# Fitting two helices to a Rhodococcus STAS domain

How do you cover a greasy patch of protein when it is bordered by charges of both signs? Hydrocarbon needs a close fit, while a charged group gives up water only reluctantly. That was the problem posed by this site on a STAS domain-containing protein from Rhodococcus, and the binder was a 64-residue miniprotein that met it with two helices and a loop.

Every structure and outcome here was computed, with a prediction of the interface standing in for an assay.

The target sequence: MACSGTEFGTTYKPRVTLAAVGSAPTRCASAEFTSERLGSGVMLVGVRGEIDLFSAPGFRDYVCTRISPEGQFILDMSKVDFIGIAGLSVLDTVHATNVRDGRTWAMICGRPVYRLLRAAGQESSYPCFASVDSALGAWHGRTA

The starting binder: SERDRDVQLAVAYLEVLDDAGRDVESPRSRRLFLLELRQRFPDVSEREARRIYREALEIFLERR

Predicted complex (target, then binder):
């Protein structure tokens, strides 16, 4: 476990600004994670950088601790620069958890994630959307 | 077959490495791939994982 960040490593909040609440990045190896609760109650988790053997445990832990039992969840991977096989295993875990709990969720892929999922035969196994807006639009249409 | 899917997954891995500007032939990249592949597919032996990687590398380099 090699994850570090202002949200995990500090109980002191010297840099709080009016716009910065809940958005401070958390880093694990070559990966960076953010989270934001949208006005609708949806938890939006962003991932950027590289997901490999070293960052995958932090990726799994970060996402899984942000999944709300009662809320909807969006995982935005559009800014991931590299994803290895270890990343696929994390996505399997996240998907299985959400299915088991009956939770609606969405994933925003980028090119590296999509390419690896396609090669694994898993491109239709996840609730992929082109954007956060597309996912929210689909959910409003389904609930309306 | 499962082996064919594993080879195609390895080719995609190499493509993602290359797109990220990393050396597809580095011993470190190969070692990480082998560890990650066997972690996800525990029935794949180390020898088979090396064969999968070699075949994928041949395919990747031929297409470049």
């Amino acid at each position: 476990m090699a994850c570090s960040g202002t949200e995990f490593g500090t109980t002191y909040k010297p840099r709080v600004t009016l716009a910065a609440v809940g958005s401070a990045p958390t880093r694990c190896a070559s990966a960076e994670f953010t989270s934001e609760r949208l006005g609708s109650g949806v938890m939006l988790v962003g991932v950027r950088g590289e997901i490999d053997l070293f960052s995958a445990p932090g990726f799994r832990d970060y996402v899984c601790t942000r999944i709300s039992p009662e809320g909807q969840f969006i995982l935005d991977m559009s800014k991931v620069d590299f994803i290895g096989i270890a990343g696929l295993s994390v996505l399997d875990t996240v998907h299985a958890t959400n299915v088991r709990d009956g939770r609606t969720w969405a994933m925003i892929c980028g090119r590296p994630v999509y390419r690896l999922l396609r090669a694994a035969g898993q491109e239709s196994s996840y609730p992929c959307f082109a954007s956060v807006d597309s996912a929210l639009g689909a959910w409003h249409g389904r609930t309306a | 077959s499962e082996r064919d899917r594993d080879v195609q997954l390895a080719v995609a891995y190499l493509e993602v490495l290359d797109d990220a500007g990393r050396d597809v032939e580095s011993p470190r990249s190969r070692r990480l791939f082998l560890l990650e592949l066997r972690q996800r597919f525990p029935d794949v032996s180390e020898r088979e994982a090396r064969r999968i990687y070699r075949e994928a590398l041949e395919i990747f380099l031929e297409r470049r």

Each candidate was built on the best design so far and compared with it. All the binder residues we will meet are numbered 40 or below, and all the target residues 50 or above.

## The loop and the first helix

We began with R22Y, in the binder's loop, where arginine formed a salt bridge with the target's E50. This yielded a binder predicted to grip the target far less firmly. Tyrosine lay against E50 and hydrogen-bonded to it, but the charge pairing was gone. Contacts also slipped at binder positions 16, 32 and 40, so the cost may have extended beyond the loop.

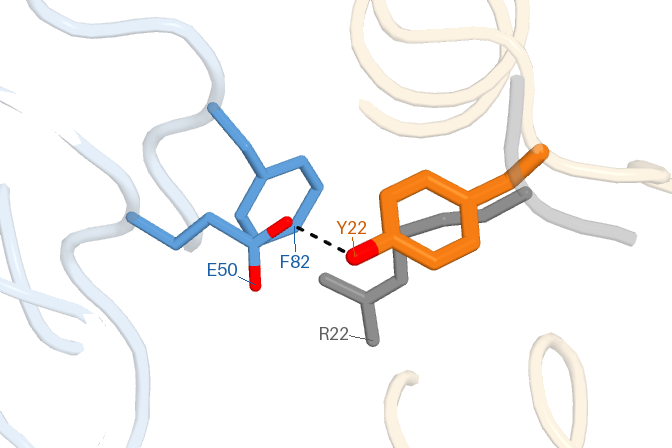
R22Y beside the target's E50 and F82, with the old side chain gray, the new one orange and target residues blue. Each close-up shows one of several predicted models, with close polar atoms joined by dashes; only those that persist from model to model count as bonds in the text.

Next came V16L, on the first helix, where valine touched the target's F82, P112 and R115. The substitution was predicted to help binding. Leucine kept those neighbors and reached L116, probably filling the hydrophobic surface better, although the binder's A12, E15 and D19 each gave up a contact. We carried it forward.

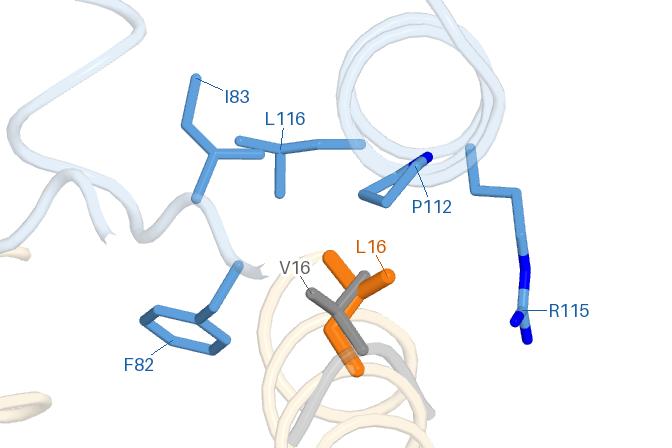
V16L among the target's F82, P112, R115 and L116.

Then we had L16I, R22E and R40K together. The leucine had covered that same patch, R22 had paired with E50, and R40, on the second helix, had touched I85 and L88 and made polar links to D92 and Q122. The predicted association was strongly disfavored. No reliable binding arrangement emerged, so repulsion between glutamate and E50 remained only one suspect.

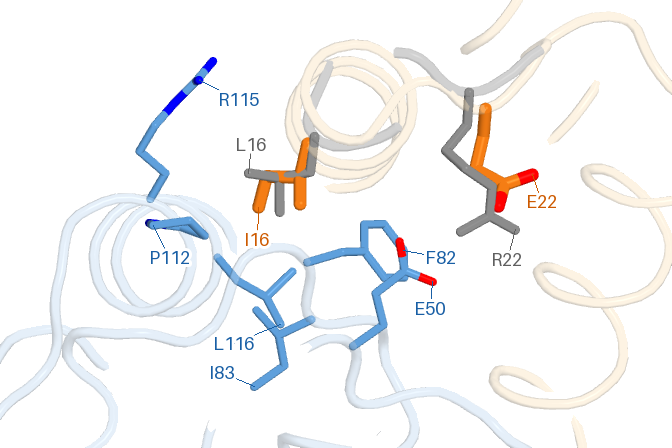
L16I and R22E laid onto the earlier design's pose, near the target's E50, F82 and L116.

A12V changed a first-helix alanine that only grazed the target's R115 and A119. It yielded a binder expected to grip more firmly. Valine rested against both residues, its extra methyl groups apparently closing a gap, and it stayed in the design.

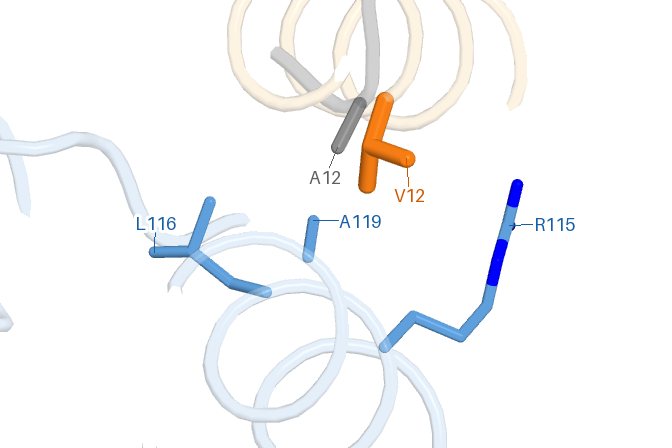
A12V facing the target's R115, L116 and A119.

D19R reversed the charge of a first-helix aspartate paired with the target's R115. In the prediction, this was binding-neutral. Arginine now sat near the like charges of R111 and R115, while the binder's V12 gained L116. Perhaps the original salt bridge was worth little; we kept aspartate.

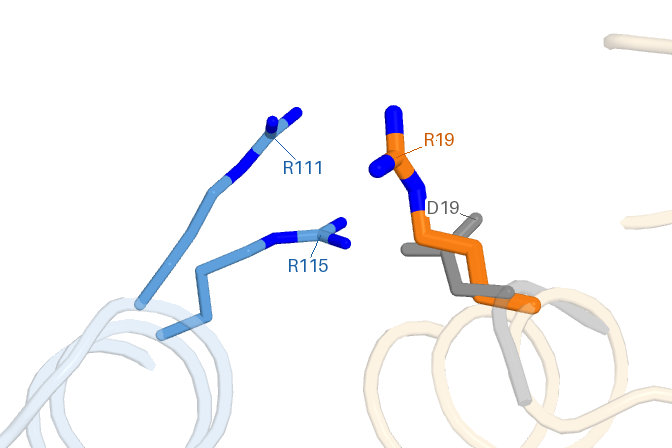
D19R near the target's R111 and R115.

Y13I replaced a first-helix tyrosine lying over the target's F82 and G84. The modelled association was heavily disfavored. Isoleucine touched I85 and L116 instead, while the binder's L9 lost both and L16 lost L116. A flat ring probably suited the surface over glycine better than a branched chain did.

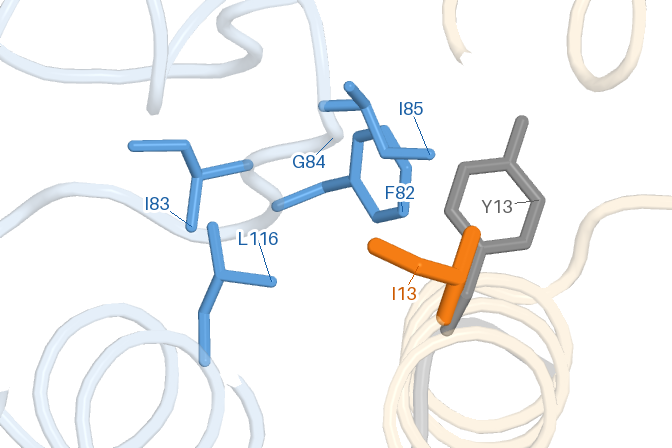
Y13I by the target's F82, G84, I85 and L116.

## Across both helices

The next candidate combined D19E with L32Q and R40H on the second helix. D19 had paired with the target's R115, and L32 had touched L53 and F54. R40 had lain against I85 and L88, hydrogen-bonded to S89 and Q122, and paired with D92. The result was a binder predicted to grip more firmly.

Glutamate kept the R115 bridge, and glutamine kept only F54. Histidine nestled against I85, L88 and S89, retaining the S89 hydrogen bond but dropping D92 and Q122. A compact ring may have suited that spot, but no substitution could be credited alone. All three went forward.

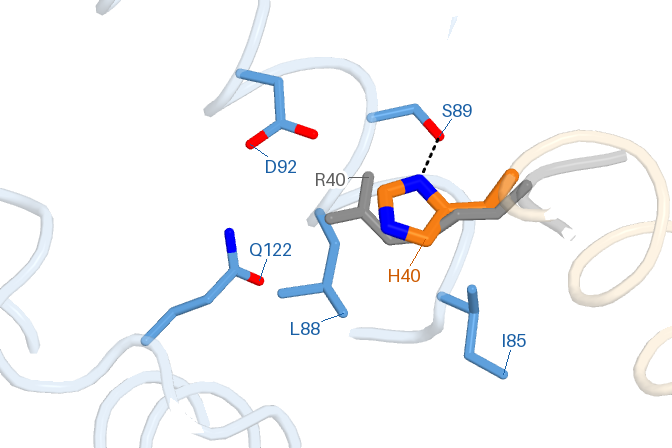
R40H with the target's I85, L88, S89, D92 and Q122.

L16V, L17V and Q32L followed. L16 had touched the target's F82, P112 and L116, L17 had touched F82, and Q32 had touched F54. Together they were predicted to hinder binding severely. Position 32 regained L53 and position 17 kept F82, but position 16 lost L116, and the binder's L37 lost I85. That fitted the earlier preference for leucine at 16, without isolating it.

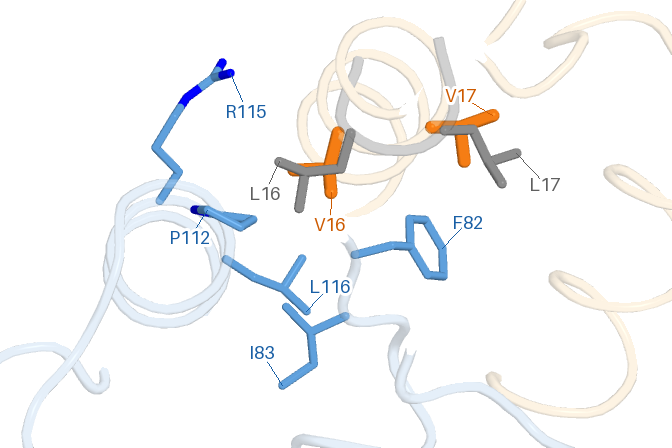
L16V and L17V near the target's F82, P112 and L116.

## Around F82 and the acidic edge

L17M changed the first-helix leucine beside the target's F82. The computed association was on par with the best design so far. Methionine held that contact, apparently an adequate stand-in, and the binder's R22 also reached F82. Leucine stayed.

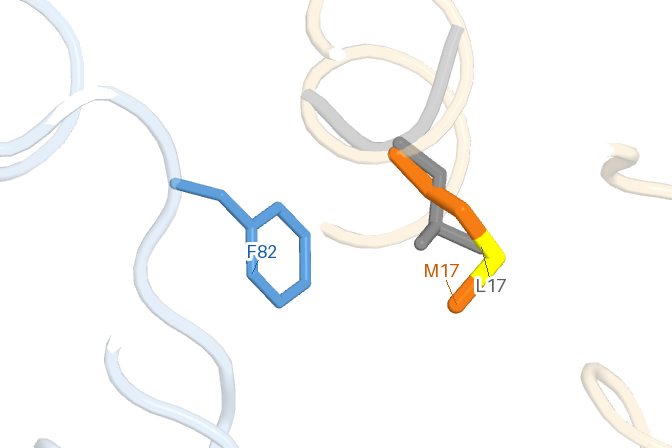
L17M beside the target's F82.

Now R22Y returned, replacing an arginine that by this point bridged both E50 and D52 on the target. It yielded a binder predicted to grip about as firmly, and was not adopted. Tyrosine again lay against E50 and hydrogen-bonded to it. So why the difference from before? The local contacts did not say; perhaps the revised helices depended less on the loop.

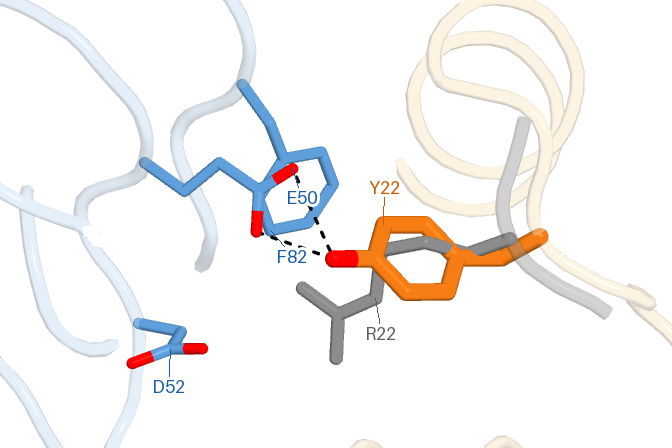
R22Y near the target's E50, D52 and F82.

## The second helix and its surroundings

L35I altered a second-helix leucine resting on the target's L53. It was modelled as binding-neutral. Isoleucine reached L53 too, suggesting that branching mattered little here, and we retained leucine.

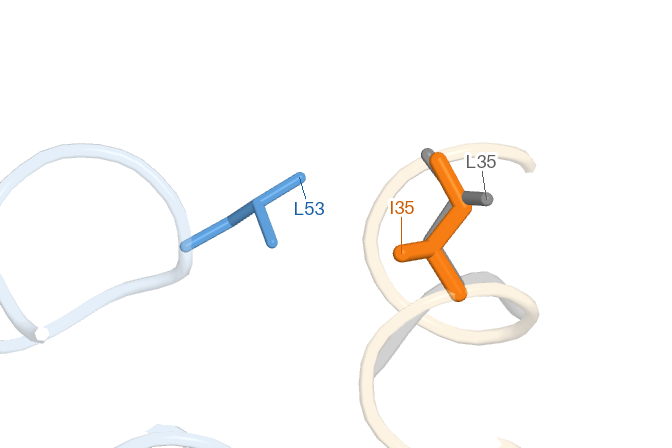
L35I against the target's L53.

H40P replaced the histidine that touched the target's I85, L88 and S89. The predicted association was disfavored. Proline kept only I85 and lost the S89 hydrogen bond; lacking a backbone NH, it may also have strained the helix.

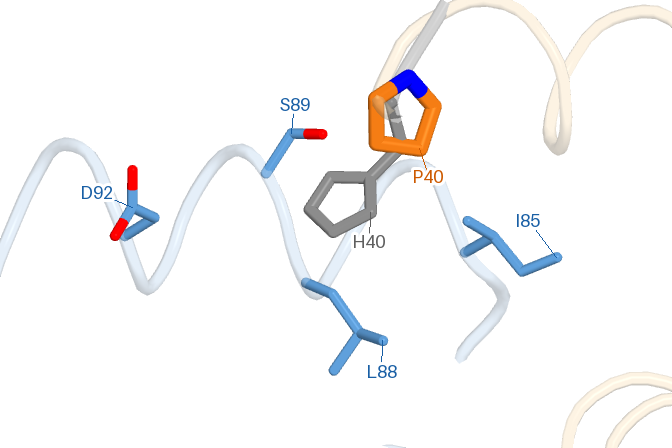
H40P facing the target's I85, L88, S89 and D92.

Across on the first helix, L17K put a charge where leucine met the target's F82. This binder was expected to grip about as firmly. Lysine still touched F82, presumably through its hydrocarbon stem, and the binder's L16 and R22 added contacts. Again, leucine stayed.

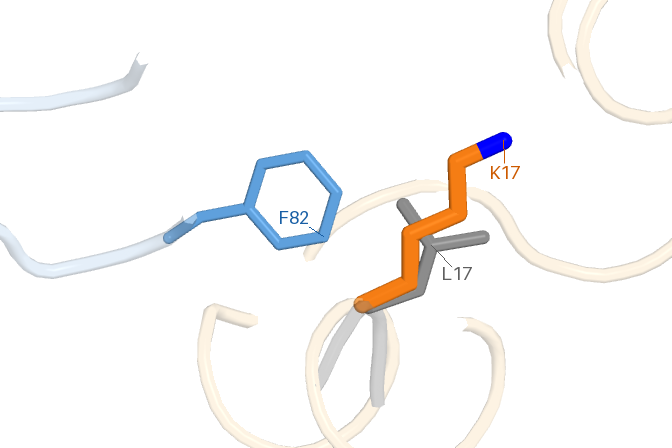
L17K next to the target's F82.

Then came R22A, F33I and L35R. R22 had bridged the target's E50 and D52, while on the second helix F33 had touched I85 and L35 had touched L53. The set was predicted to hinder binding greatly. Arginine still reached L53, but neither alanine nor isoleucine held a lasting contact. Shortening those side chains plausibly hurt, though their shares could not be separated.

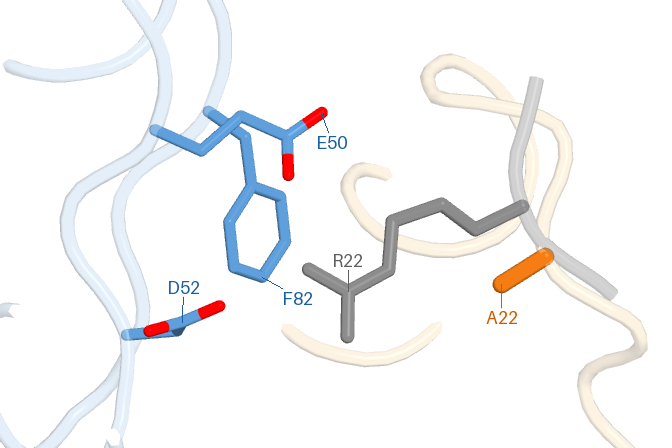
R22A near the target's E50, D52 and F82.

## The first helix and its neighbors

We turned to L9F, R22Y and Q32M. L9 had lain among the target's I85, L88, L116, A119 and A120, R22 had paired with E50 and D52, and Q32 had touched F54. The computed association was disfavored. Phenylalanine kept the same neighbors, tyrosine hydrogen-bonded to E50, and methionine added D52. Since R22Y alone had been neutral here, crowding at position 9 or the change at 32 seemed likelier causes.

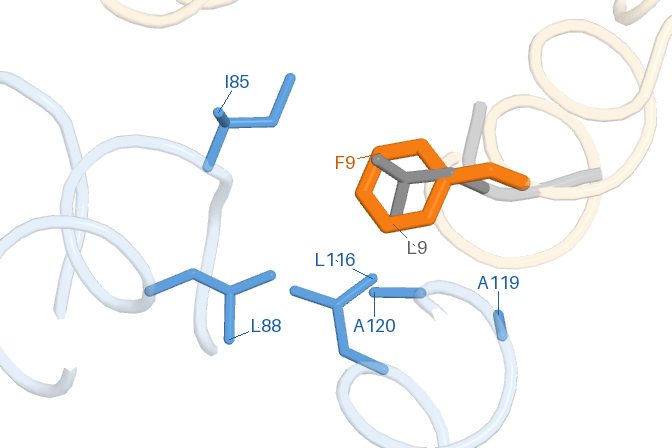
L9F among the target's I85, L88, L116, A119 and A120.

V12L enlarged the valine touching the target's R115, L116 and A119. It yielded a binder predicted to grip less firmly. Leucine kept those contacts, but the binder's L16 lost L116. Alanine had seemed too small, and leucine was probably big enough to crowd its neighbor.

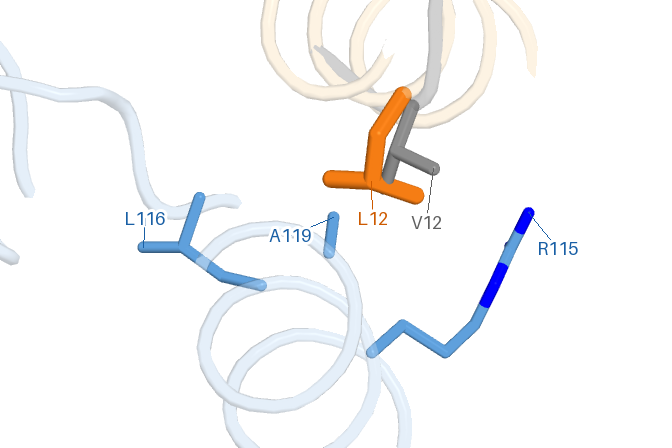
V12L against the target's R115, L116 and A119.

E15F, L16F and L37I came together. E15 had paired with the target's R115, L16 had covered F82, P112 and L116, and L37, on the second helix, had touched I85. They were predicted to hinder binding sharply. The complex could not be placed with confidence, leaving the added bulk and the removed charge as untested explanations.

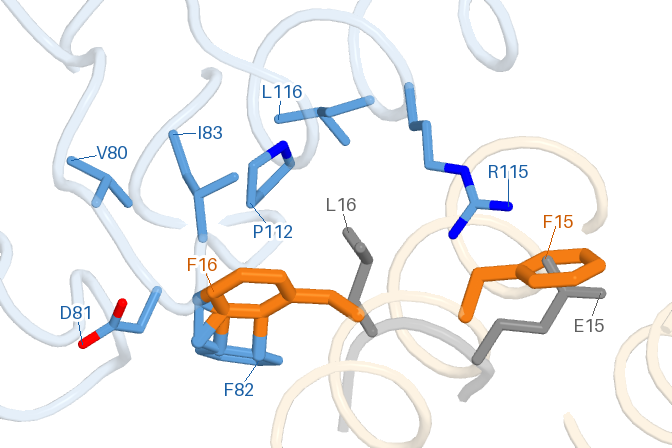
L16F and E15F near the target's F82, P112, R115 and L116.

L17N, R22K and L37R changed the residues meeting the target's F82, its E50 and D52, and its I85, respectively. The modelled association was disfavored. Asparagine kept F82, lysine bridged only E50, and arginine merely brushed I85. The binder's L9 also lost I85 and Y13 lost F82, suggesting a loosened hydrophobic center, with no single culprit established.

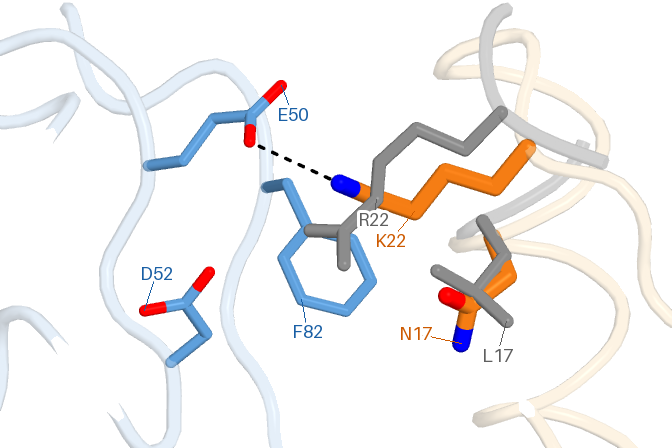
R22K and L17N near the target's E50, D52 and F82.

## What this target wants

The best design overall carried A12V, V16L, D19E, L32Q and R40H. It was predicted to bind far better than the start, with a confidently modelled interface.

Its sequence: SERDRDVQLAVVYLELLDEAGRDVESPRSRRQFLLELRQHFPDVSEREARRIYREALEIFLERR

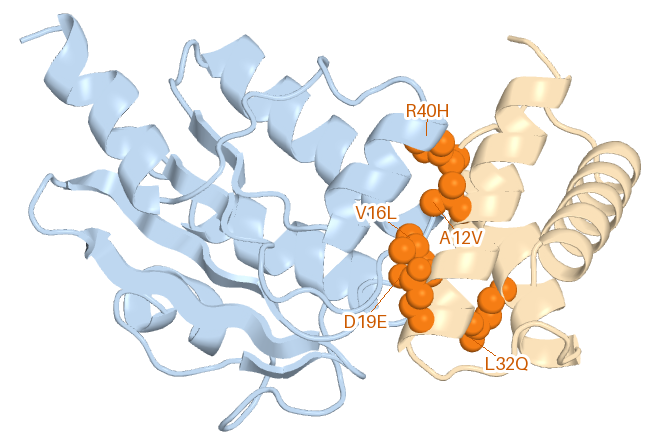
The whole final complex, with the target pale blue, the binder pale orange and side chains that differ from the start as orange spheres.

The predictions favored a closely fitted hydrophobic face on the binder's first helix: valine at 12 against R115, L116 and A119, leucine at 16 across F82, P112 and L116, and tyrosine at 13 over F82 and G84. Leucine at 9 completed that face, though it was never varied alone.

On the second helix, the favored design covered the target's I85 with F33 and L37, and used histidine at 40 to combine nonpolar contact with a hydrogen bond to S89. The binder's E36 hydrogen-bonded to the backbone of L53, I85 and A86, but was never substituted.

The edges looked more forgiving. Position 17 accepted methionine or lysine, 35 accepted isoleucine, and 19 tolerated a reversed charge. Arginine at 22, facing E50 and D52, was the safer choice, since tyrosine was tolerated in only one background.

The predictions argued against leucine at 12, isoleucine at 13 and proline at 40, and, less directly, against departing from leucine at 16 or shortening 22 and 33 together. They favored enough side chain to fill each space without displacing the one next door.